Target, an N-acetyltransferase domain-containing protein from Pseudomonadota: MEFKTQRLLPRLRTLADLDDSYVLDQQPGVLDHVQGHWQDPIAHRAFIHQRTVQDYGEGLGYWVISLASQPEQFLGWVLLIPVDAVGPDIEIGWRLLPQTWGQGIATEAAKALLNHAFENLRLERVIADIHPDNLRSKGVARKIGLMNTHQRLDGYERFAIDQARFFSI

Starting design, a 70-residue minibinder: MTERFLRFFARSMEALREYAKTEDLEAYLREEERVVAEAADPEEAAFFAERFQFYLERYERRRKVLEEGR

Predicted complex (target, then binder):
């Protein structure tokens, strides 16, 4: 499943992207607001591997992001999967190299994925659970139309957008 | 090895999925026992056990909050 934007060429993540995904997680600031046990490189790589090969259902998964002008240059990824791989909620998420921040790349990629979620998959709603201090990610969520639900889940704030709102904006 | 961690992540996620459907705690704990038994050493066993417990607790906390917000 592919979708294109003005500048970006998203494609489904494969095992060829494992090393780049791992290196992304090593960058300063990238995991600051993400819970996990990232200290063991073997477990960390295995987690990325499993999340890459897992069948989430039709049209769901992880997409690697690159510039259309430089399709081999990994910039990060976006995801649309069941929360914690079990659902029932479907989450949208993004993780990009620090050198891309502040250029609207996350917003552009996430918007395209949100269009896919509602137009192609006809999901009823999509959520993002974002750490309160992760101001950059909260900004992206608001720019793509998610609203803060004011629910706190394990220290995260839940943002959401339903089908009706998506098609009205 | 990488294969043990891959099996761990796959089986723990499937165990949580089944728990979300059935609320059968005994089945979840039995799967945890089987997976932990495959660990190569006590540190790996502790990691697997901690992750099973974390996933279950997170699921239950999240479910409770969402029920209260409805």
């Amino acid at each position: 499943m592919e979708f294109k934007t003005q500048r970006l060429l998203p494609r489904l993540r494969t095992l060829a992207d494992l090393d780049d995904s791992y290196v992304l997680d090593q960058q300063p600031g990238v995991l600051d607001h993400v819970q996990g046990h990232w200290q063991d490189p073997i477990a960390h790589r295995a987690f990325i591997h499993q999340r890459t090969v897992q069948d989430y259902g039709e049209g769901l998964g992880y997409w690697v992001i690159s510039l259309a002008s430089q399709p081999e240059q990994f910039l990060g990824w976006v995801l649309l999967i069941p929360v914690d791989a079990v659902g029932p909620d479907i989450e949208i998420g993004w993780r990009l190299l620090p050198q891309t921040w502040g250029q609207g790349i996350a917003t552009e990629a996430a918007k395209a994925l949100l269009n896919h979620a509602f137009e192609n998959l006809r999901l009823e709603r999509v959520i993002a659970d974002i750490h309160p201090d992760n101001l950059r990610s909260k900004g992206v969520a608001r720019k793509i139309g998610l609203m803060n639900t004011h629910q706190r889940l394990d220290g995260y704030e839940r943002f959401a957008i339903d089908q009706a709102r998506f098609f009205s904006i | 090895m990488t294969e043990r961690f891959l099996r761990f992540f796959a089986r723990s996620m499937e165990a949580l999925r089944e728990y979300a459907k059935t609320e059968d705690l005994e089945a979840y704990l039995r799967e945890e026992e089987r997976v932990v038994a495959e660990a190569a050493d006590p540190e790996e066993a502790a990691f697997f056990a901690e992750r099973f417990q974390f996933y279950l607790e997170r699921y239950e906390r999240r479910r409770k909050v969402l029920e209260e917000g409805r």

The site combined a target helix, running through I42, A46 and Q50, with H37 and an acidic region around D84 and D154. On binder helix 1, F5, L6 and F9 lay against the target helix, while M13, L16 and R17 met target loop residues A85 and V86. On binder helix 3, F47 and R51 covered target H37, R58, R61 and R62 paired with the aspartates, and V65 and L66 rested on target L153.

All structures and binding effects here are computed and would need confirming by experiment. Every mutation was in the binder, and each mutant was built from, and compared with, the best design so far.

The L16I+R17E mutant was predicted to be a weaker binder than the start. Both original residues had touched target V86, and R17 had hydrogen-bonded to the backbone of target A85. The mutant could not be placed reliably, so repulsion between the new glutamate and target D84 is only a guess.

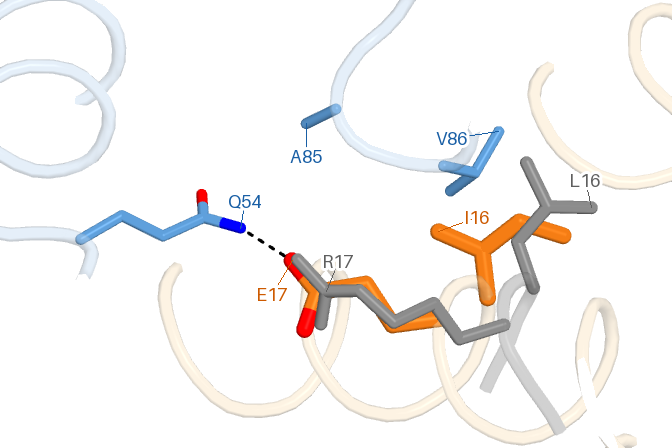
L16I+R17E near target Q54, A85 and V86, with old side chains gray, new ones orange and target residues blue. In every panel, a dashed line is a polar contact in that particular model; the text goes by what most predictions agree on, which may be fewer bonds.

After F9E+F47P, the modelled interface was less stable. Binder F9 had sat against target A46, F47 and Q50, and binder F47 against target H37 and A43. No dependable pose emerged, but a charge on a largely nonpolar patch and a proline within a helix could each have hurt.

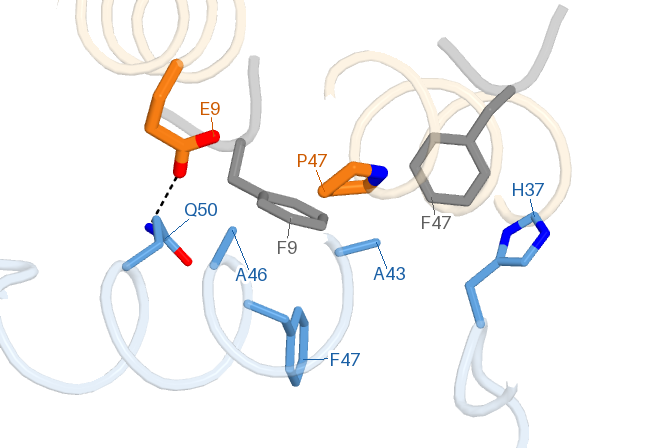
F9E+F47P with target H37, A43, A46, F47 and Q50.

T2Y came out as strongly affinity-enhancing in the predictions. The threonine had only grazed target I42 and A46, whereas tyrosine lay across I42, R45, A46 and H49 and hydrogen-bonded to H49. A broad ring with a polar tip apparently suited this partly nonpolar helix face. Binder L66 lost its contact with target L153, but T2Y was carried forward.

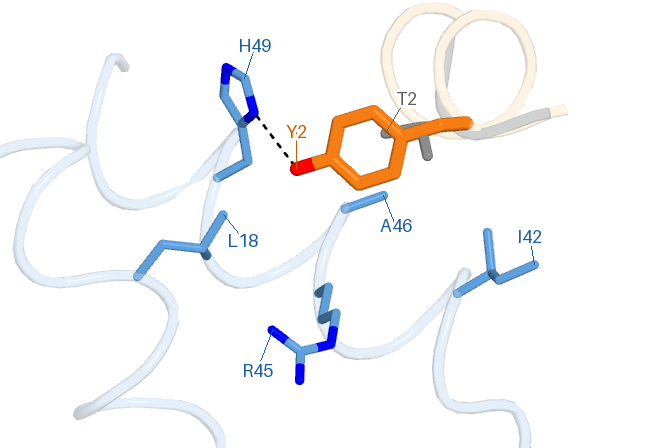
T2Y with target I42, R45, A46 and H49.

For F54E+L66Y, predicted binding was much higher, and both mutations were kept. Position 54 had no consistent target contact before or after, while position 66 went from having none to resting on target P88 and D89. That made the tyrosine the likelier contributor, though this pair alone could not separate the two.

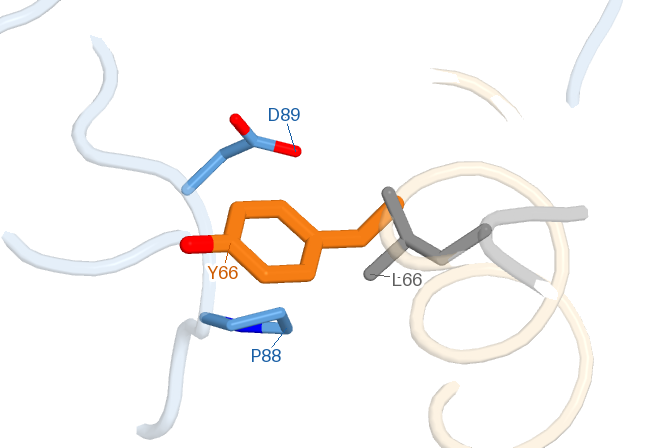
L66Y by target P88 and D89, with the old binder overlaid on the new pose.

R17K+Y66K greatly weakened computed binding. Binder K17 still touched target V86 but lacked arginine's hydrogen bond to the A85 backbone. Binder K66 only brushed target P88, where the ring had covered P88 and D89, and binder R62 changed partners. Any of these could have contributed.

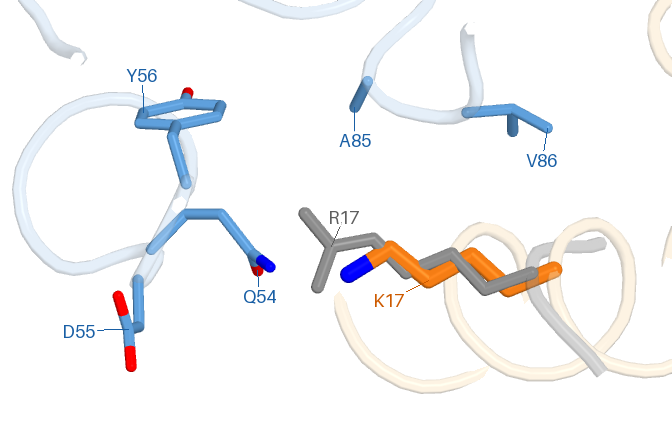
R17K among target Q54, D55, Y56, A85 and V86.

With Y2T+Y66L, predicted binding deteriorated sharply. Threonine gave up the hydrogen bond to target H49 and scarcely reached I42, while leucine met target L153 instead of P88 and D89. This left the starting sequence plus F54E, so that mutation evidently could not stand in for the two tyrosines.

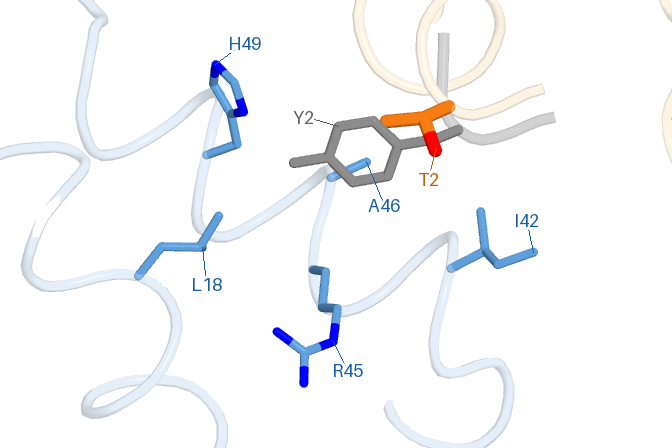
Y2T facing target I42, R45, A46 and H49.

The R62W mutant was modelled as a far weaker binder. Arginine had formed a salt bridge with target D84 and a hydrogen bond to the G87 backbone, besides touching V83 and L153. Tryptophan lay against target D129, L153 and R158 with neither polar link, and its bulk apparently did not compensate.

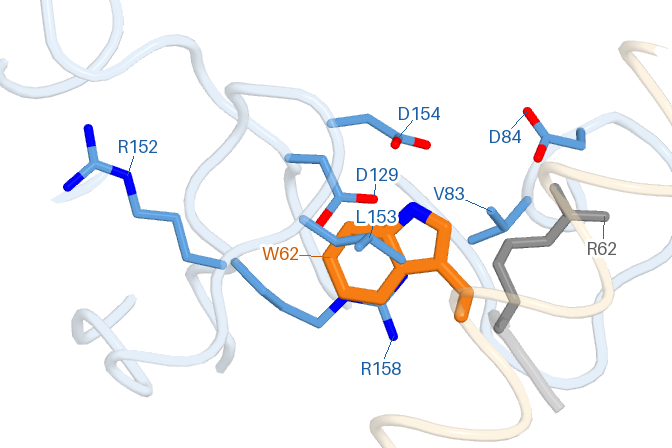
R62W with target V83, D84, D129, L153 and R158.

The interface after F9H+L16Y was expected to be much less stable, despite new hydrogen bonds from binder H9 to the target A43 backbone and from binder Y16 to target D84. Position 9 lost touch with target H37, as did binder Y59 with target V86. Burying polar groups may have cost more than the bonds returned, but the contacts did not settle it.

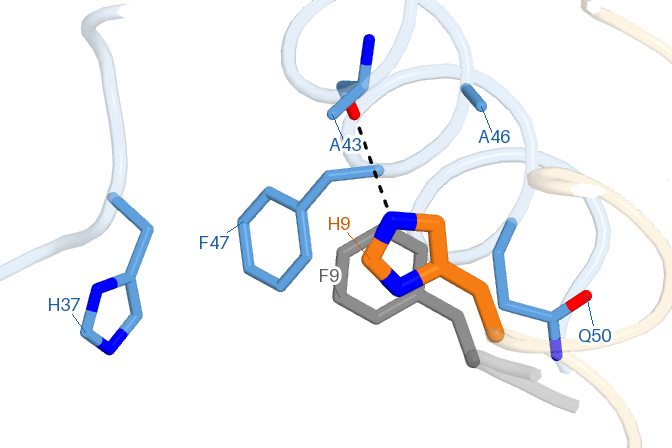
F9H with target H37, A43, A46, F47 and Q50.

F9L+M13H was predicted to lower affinity. Leucine retained target A46 and Q50 but lost H37, A43 and F47. Binder H13 added a hydrogen bond to target Q54, while binder R17 lost its bond to target A85. Reduced coverage at position 9 was a plausible cause, though not an isolated one.

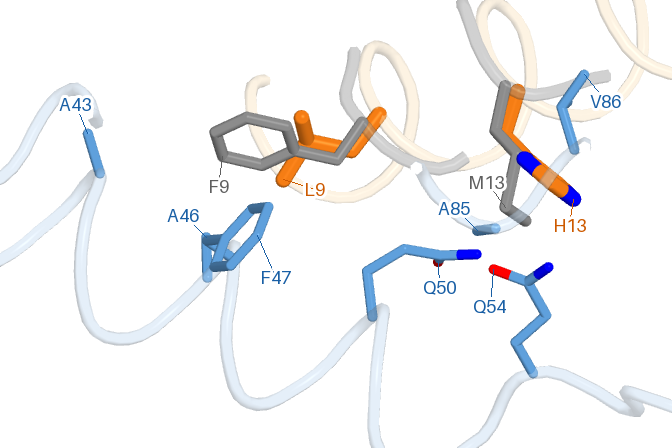
F9L+M13H with target A43, A46, F47, Q50, Q54 and A85.

For R62Y, computed binding was about steady, and arginine stayed. Tyrosine gave up the polar links to target D84 and G87 but kept V83 and L153 and added D154. Losing those links therefore could not by itself explain the tryptophan result. Perhaps the smaller ring fitted better, since it still reached target V83.

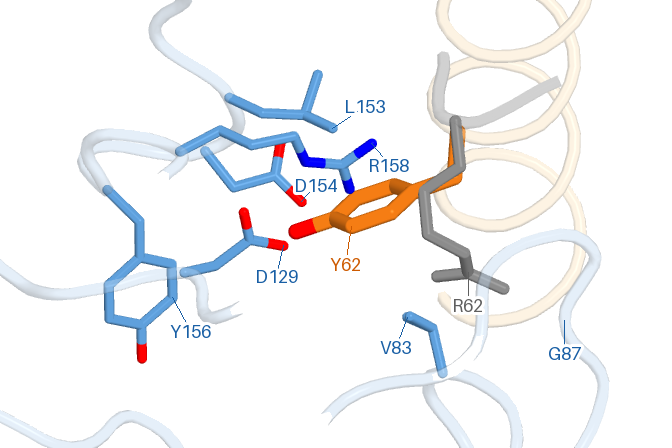
R62Y with target V83, G87, L153 and D154.

Y2S+V65M weakened predicted binding. Methionine settled against target Q151, L153 and R158, which valine had only skimmed, but serine surrendered nearly all of tyrosine's hold on the target helix, including the H49 hydrogen bond. That loss probably outweighed anything the methionine offered.

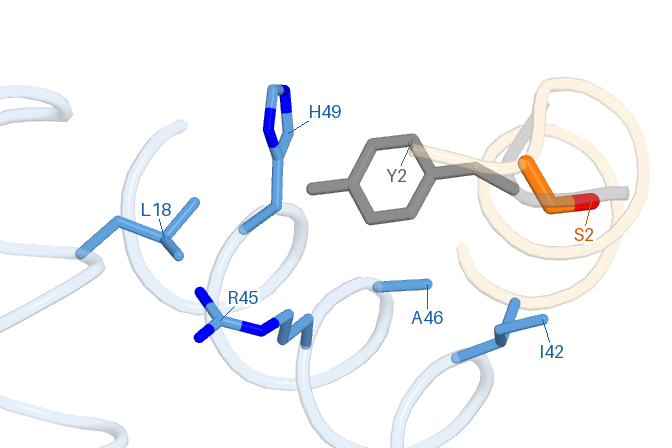
Y2S beside target I42, R45, A46 and H49.

With F5L+Y59S, modelled binding fell far below the best design so far. Leucine preserved the contacts with target I42 and A43, but serine lost tyrosine's contact with target V86. Binder Y2 and F9 also slipped off target I42 and A43, respectively, so the smaller side chains may have loosened both helices' fit.

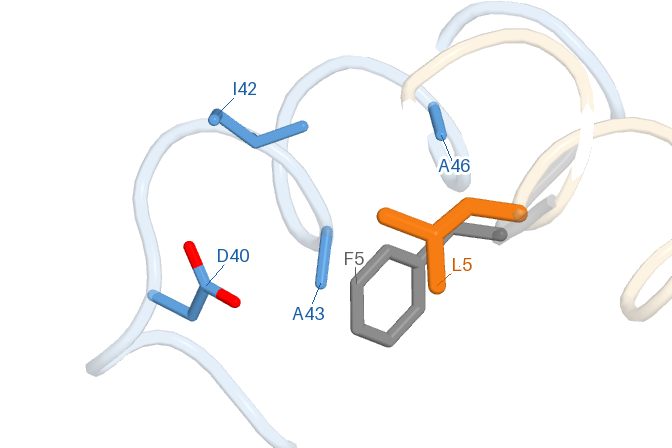
F5L with target D40, I42, A43 and A46.

The Y2T+R17Q mutant was the weaker binder by prediction. Glutamine kept the hydrogen bond to the target A85 backbone but left V86. Threonine again made only a glancing contact with target I42, and the missing ring seemed the likelier problem.

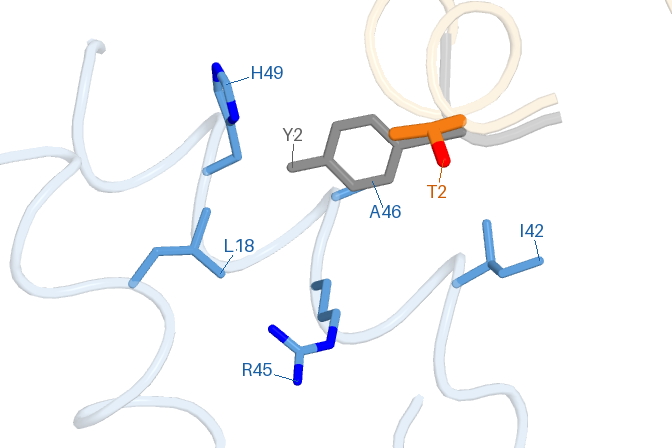
Y2T with target L18, I42, R45, A46 and H49.

After M1W+Y2N, the computed interface was far less stable. Tryptophan found no lasting contact where methionine had touched target I42. Asparagine reached target I42 but none of tyrosine's other partners. An aromatic residue one position earlier was apparently no substitute.

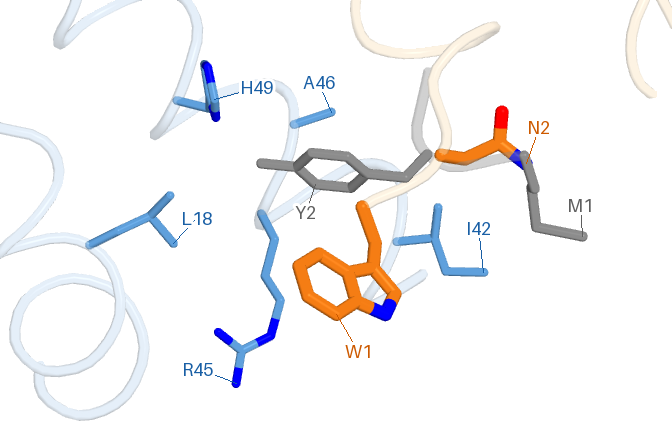
M1W+Y2N near target I42, R45, A46 and H49.

F9Y+V65M was predicted to enhance affinity, and both mutations were carried forward. Tyrosine kept a ring against target A46, F47 and Q50 and hydrogen-bonded to the A43 backbone. It no longer touched target H37, which gained a hydrogen bond with binder E54. The longer methionine again engaged target Q151, L153 and R158, this time with binder Y2 intact. Either mutation, or both, could have supplied the gain.

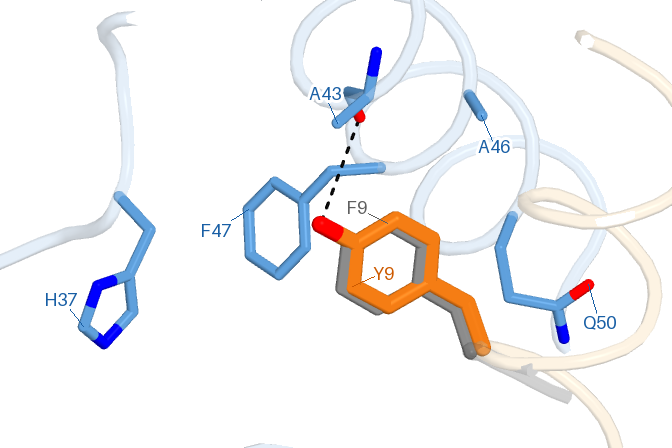
F9Y with target H37, A43, A46, F47 and Q50.

For R17H, predicted binding was essentially unchanged, so R17 remained. Histidine lost target Q54 but preserved both the A85 backbone hydrogen bond and the V86 contact. This suggested that those interactions mattered more than a full positive charge.

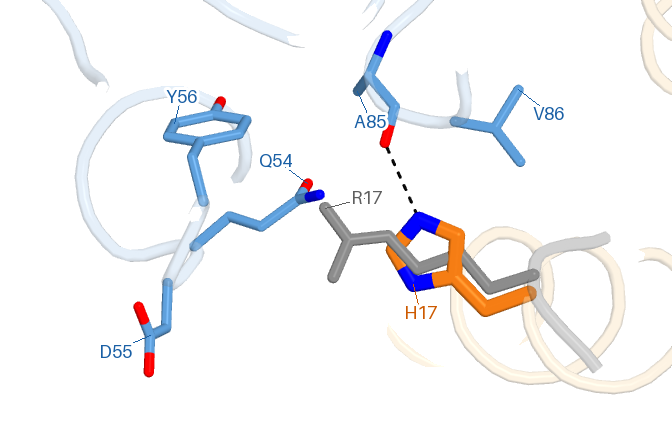
R17H among target Q54, D55, Y56, A85 and V86.

R17K+R61I weakened modelled binding. Lysine lost the hydrogen bond to target A85 and made only faint contacts nearby. Isoleucine traded a salt bridge with target D154 for contact with L153. Each mutation removed a polar link, so the blame could not be divided.

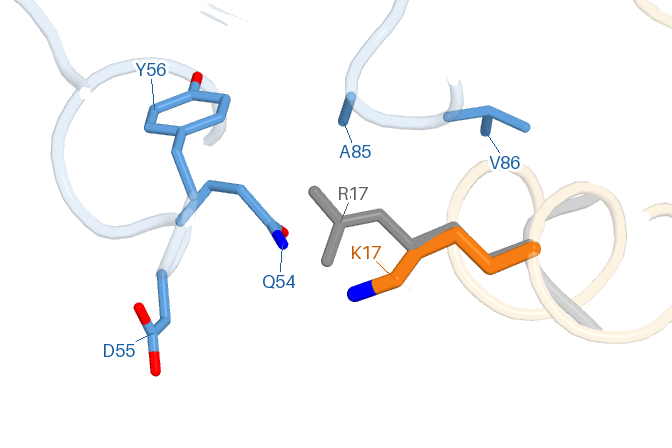
R17K near target Q54, D55, A85 and V86.

With Y66R, predicted binding deteriorated. Arginine stayed on target P88 but lost D89, forming no salt bridge despite the opposite charge, and binder R62 lost its bond to target G87. This single mutation supported a preference for tyrosine here, perhaps because aromatic rings stack well against proline.

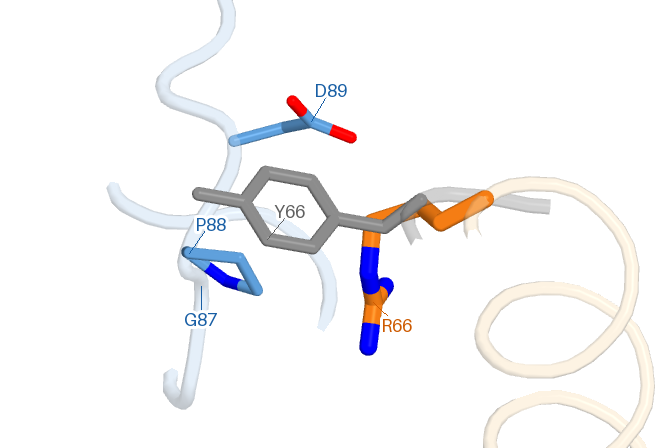
Y66R beside target G87, P88 and D89.

The Y2L+R17G mutant was computed to be a much weaker binder. Leucine held target I42 and A46 but missed R45 and H49. Glycine lost the hydrogen bond to target A85, and binder M13 came away from target Q54 and A85. Glycine may also have destabilized helix 1.

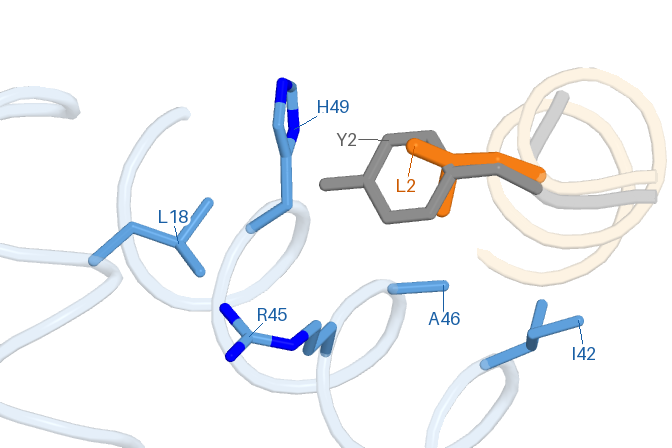
Y2L facing target I42, R45, A46 and H49.

The best design overall was T2Y+F9Y+F54E+V65M+L66Y, with a confidently modelled interface and far better predicted binding than the start: MYERFLRFYARSMEALREYAKTEDLEAYLREEERVVAEAADPEEAAFFAERFQEYLERYERRRKMYEEGR

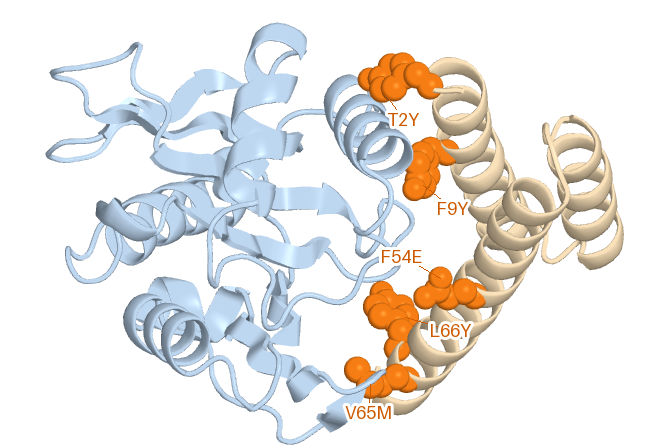
The final complex, with the target pale blue, the binder pale orange and side chains changed from the start as orange spheres.

Against this target, the predictions favored a tyrosine at each end of the binder. The clearest case was Y2, spanning the target helix and hydrogen-bonding to its H49, followed by Y66 on target P88 and D89. They also favored a phenyl ring at position 9 against target A46, F47 and Q50. Tyrosine there did best, but only as tested alongside binder M65, which reached target Q151, L153 and R158.

Between those anchors, the favored residues at position 17, arginine and histidine, both bonded to the target A85 backbone and touched V86. Binder arginines 58, 61 and 62 complemented target D84 and D154, although tyrosine was tolerated at 62.

The predictions argued directly against tryptophan at 62 and arginine at 66. From paired mutations, and so less firmly, they discouraged nonaromatic residues at 2; glutamate, histidine or leucine at 9; lysine, glutamate, glutamine or glycine at 17; smaller side chains at 5 and 59; and proline within helix 3. New hydrogen bonds appeared most useful when the surrounding packing was largely preserved.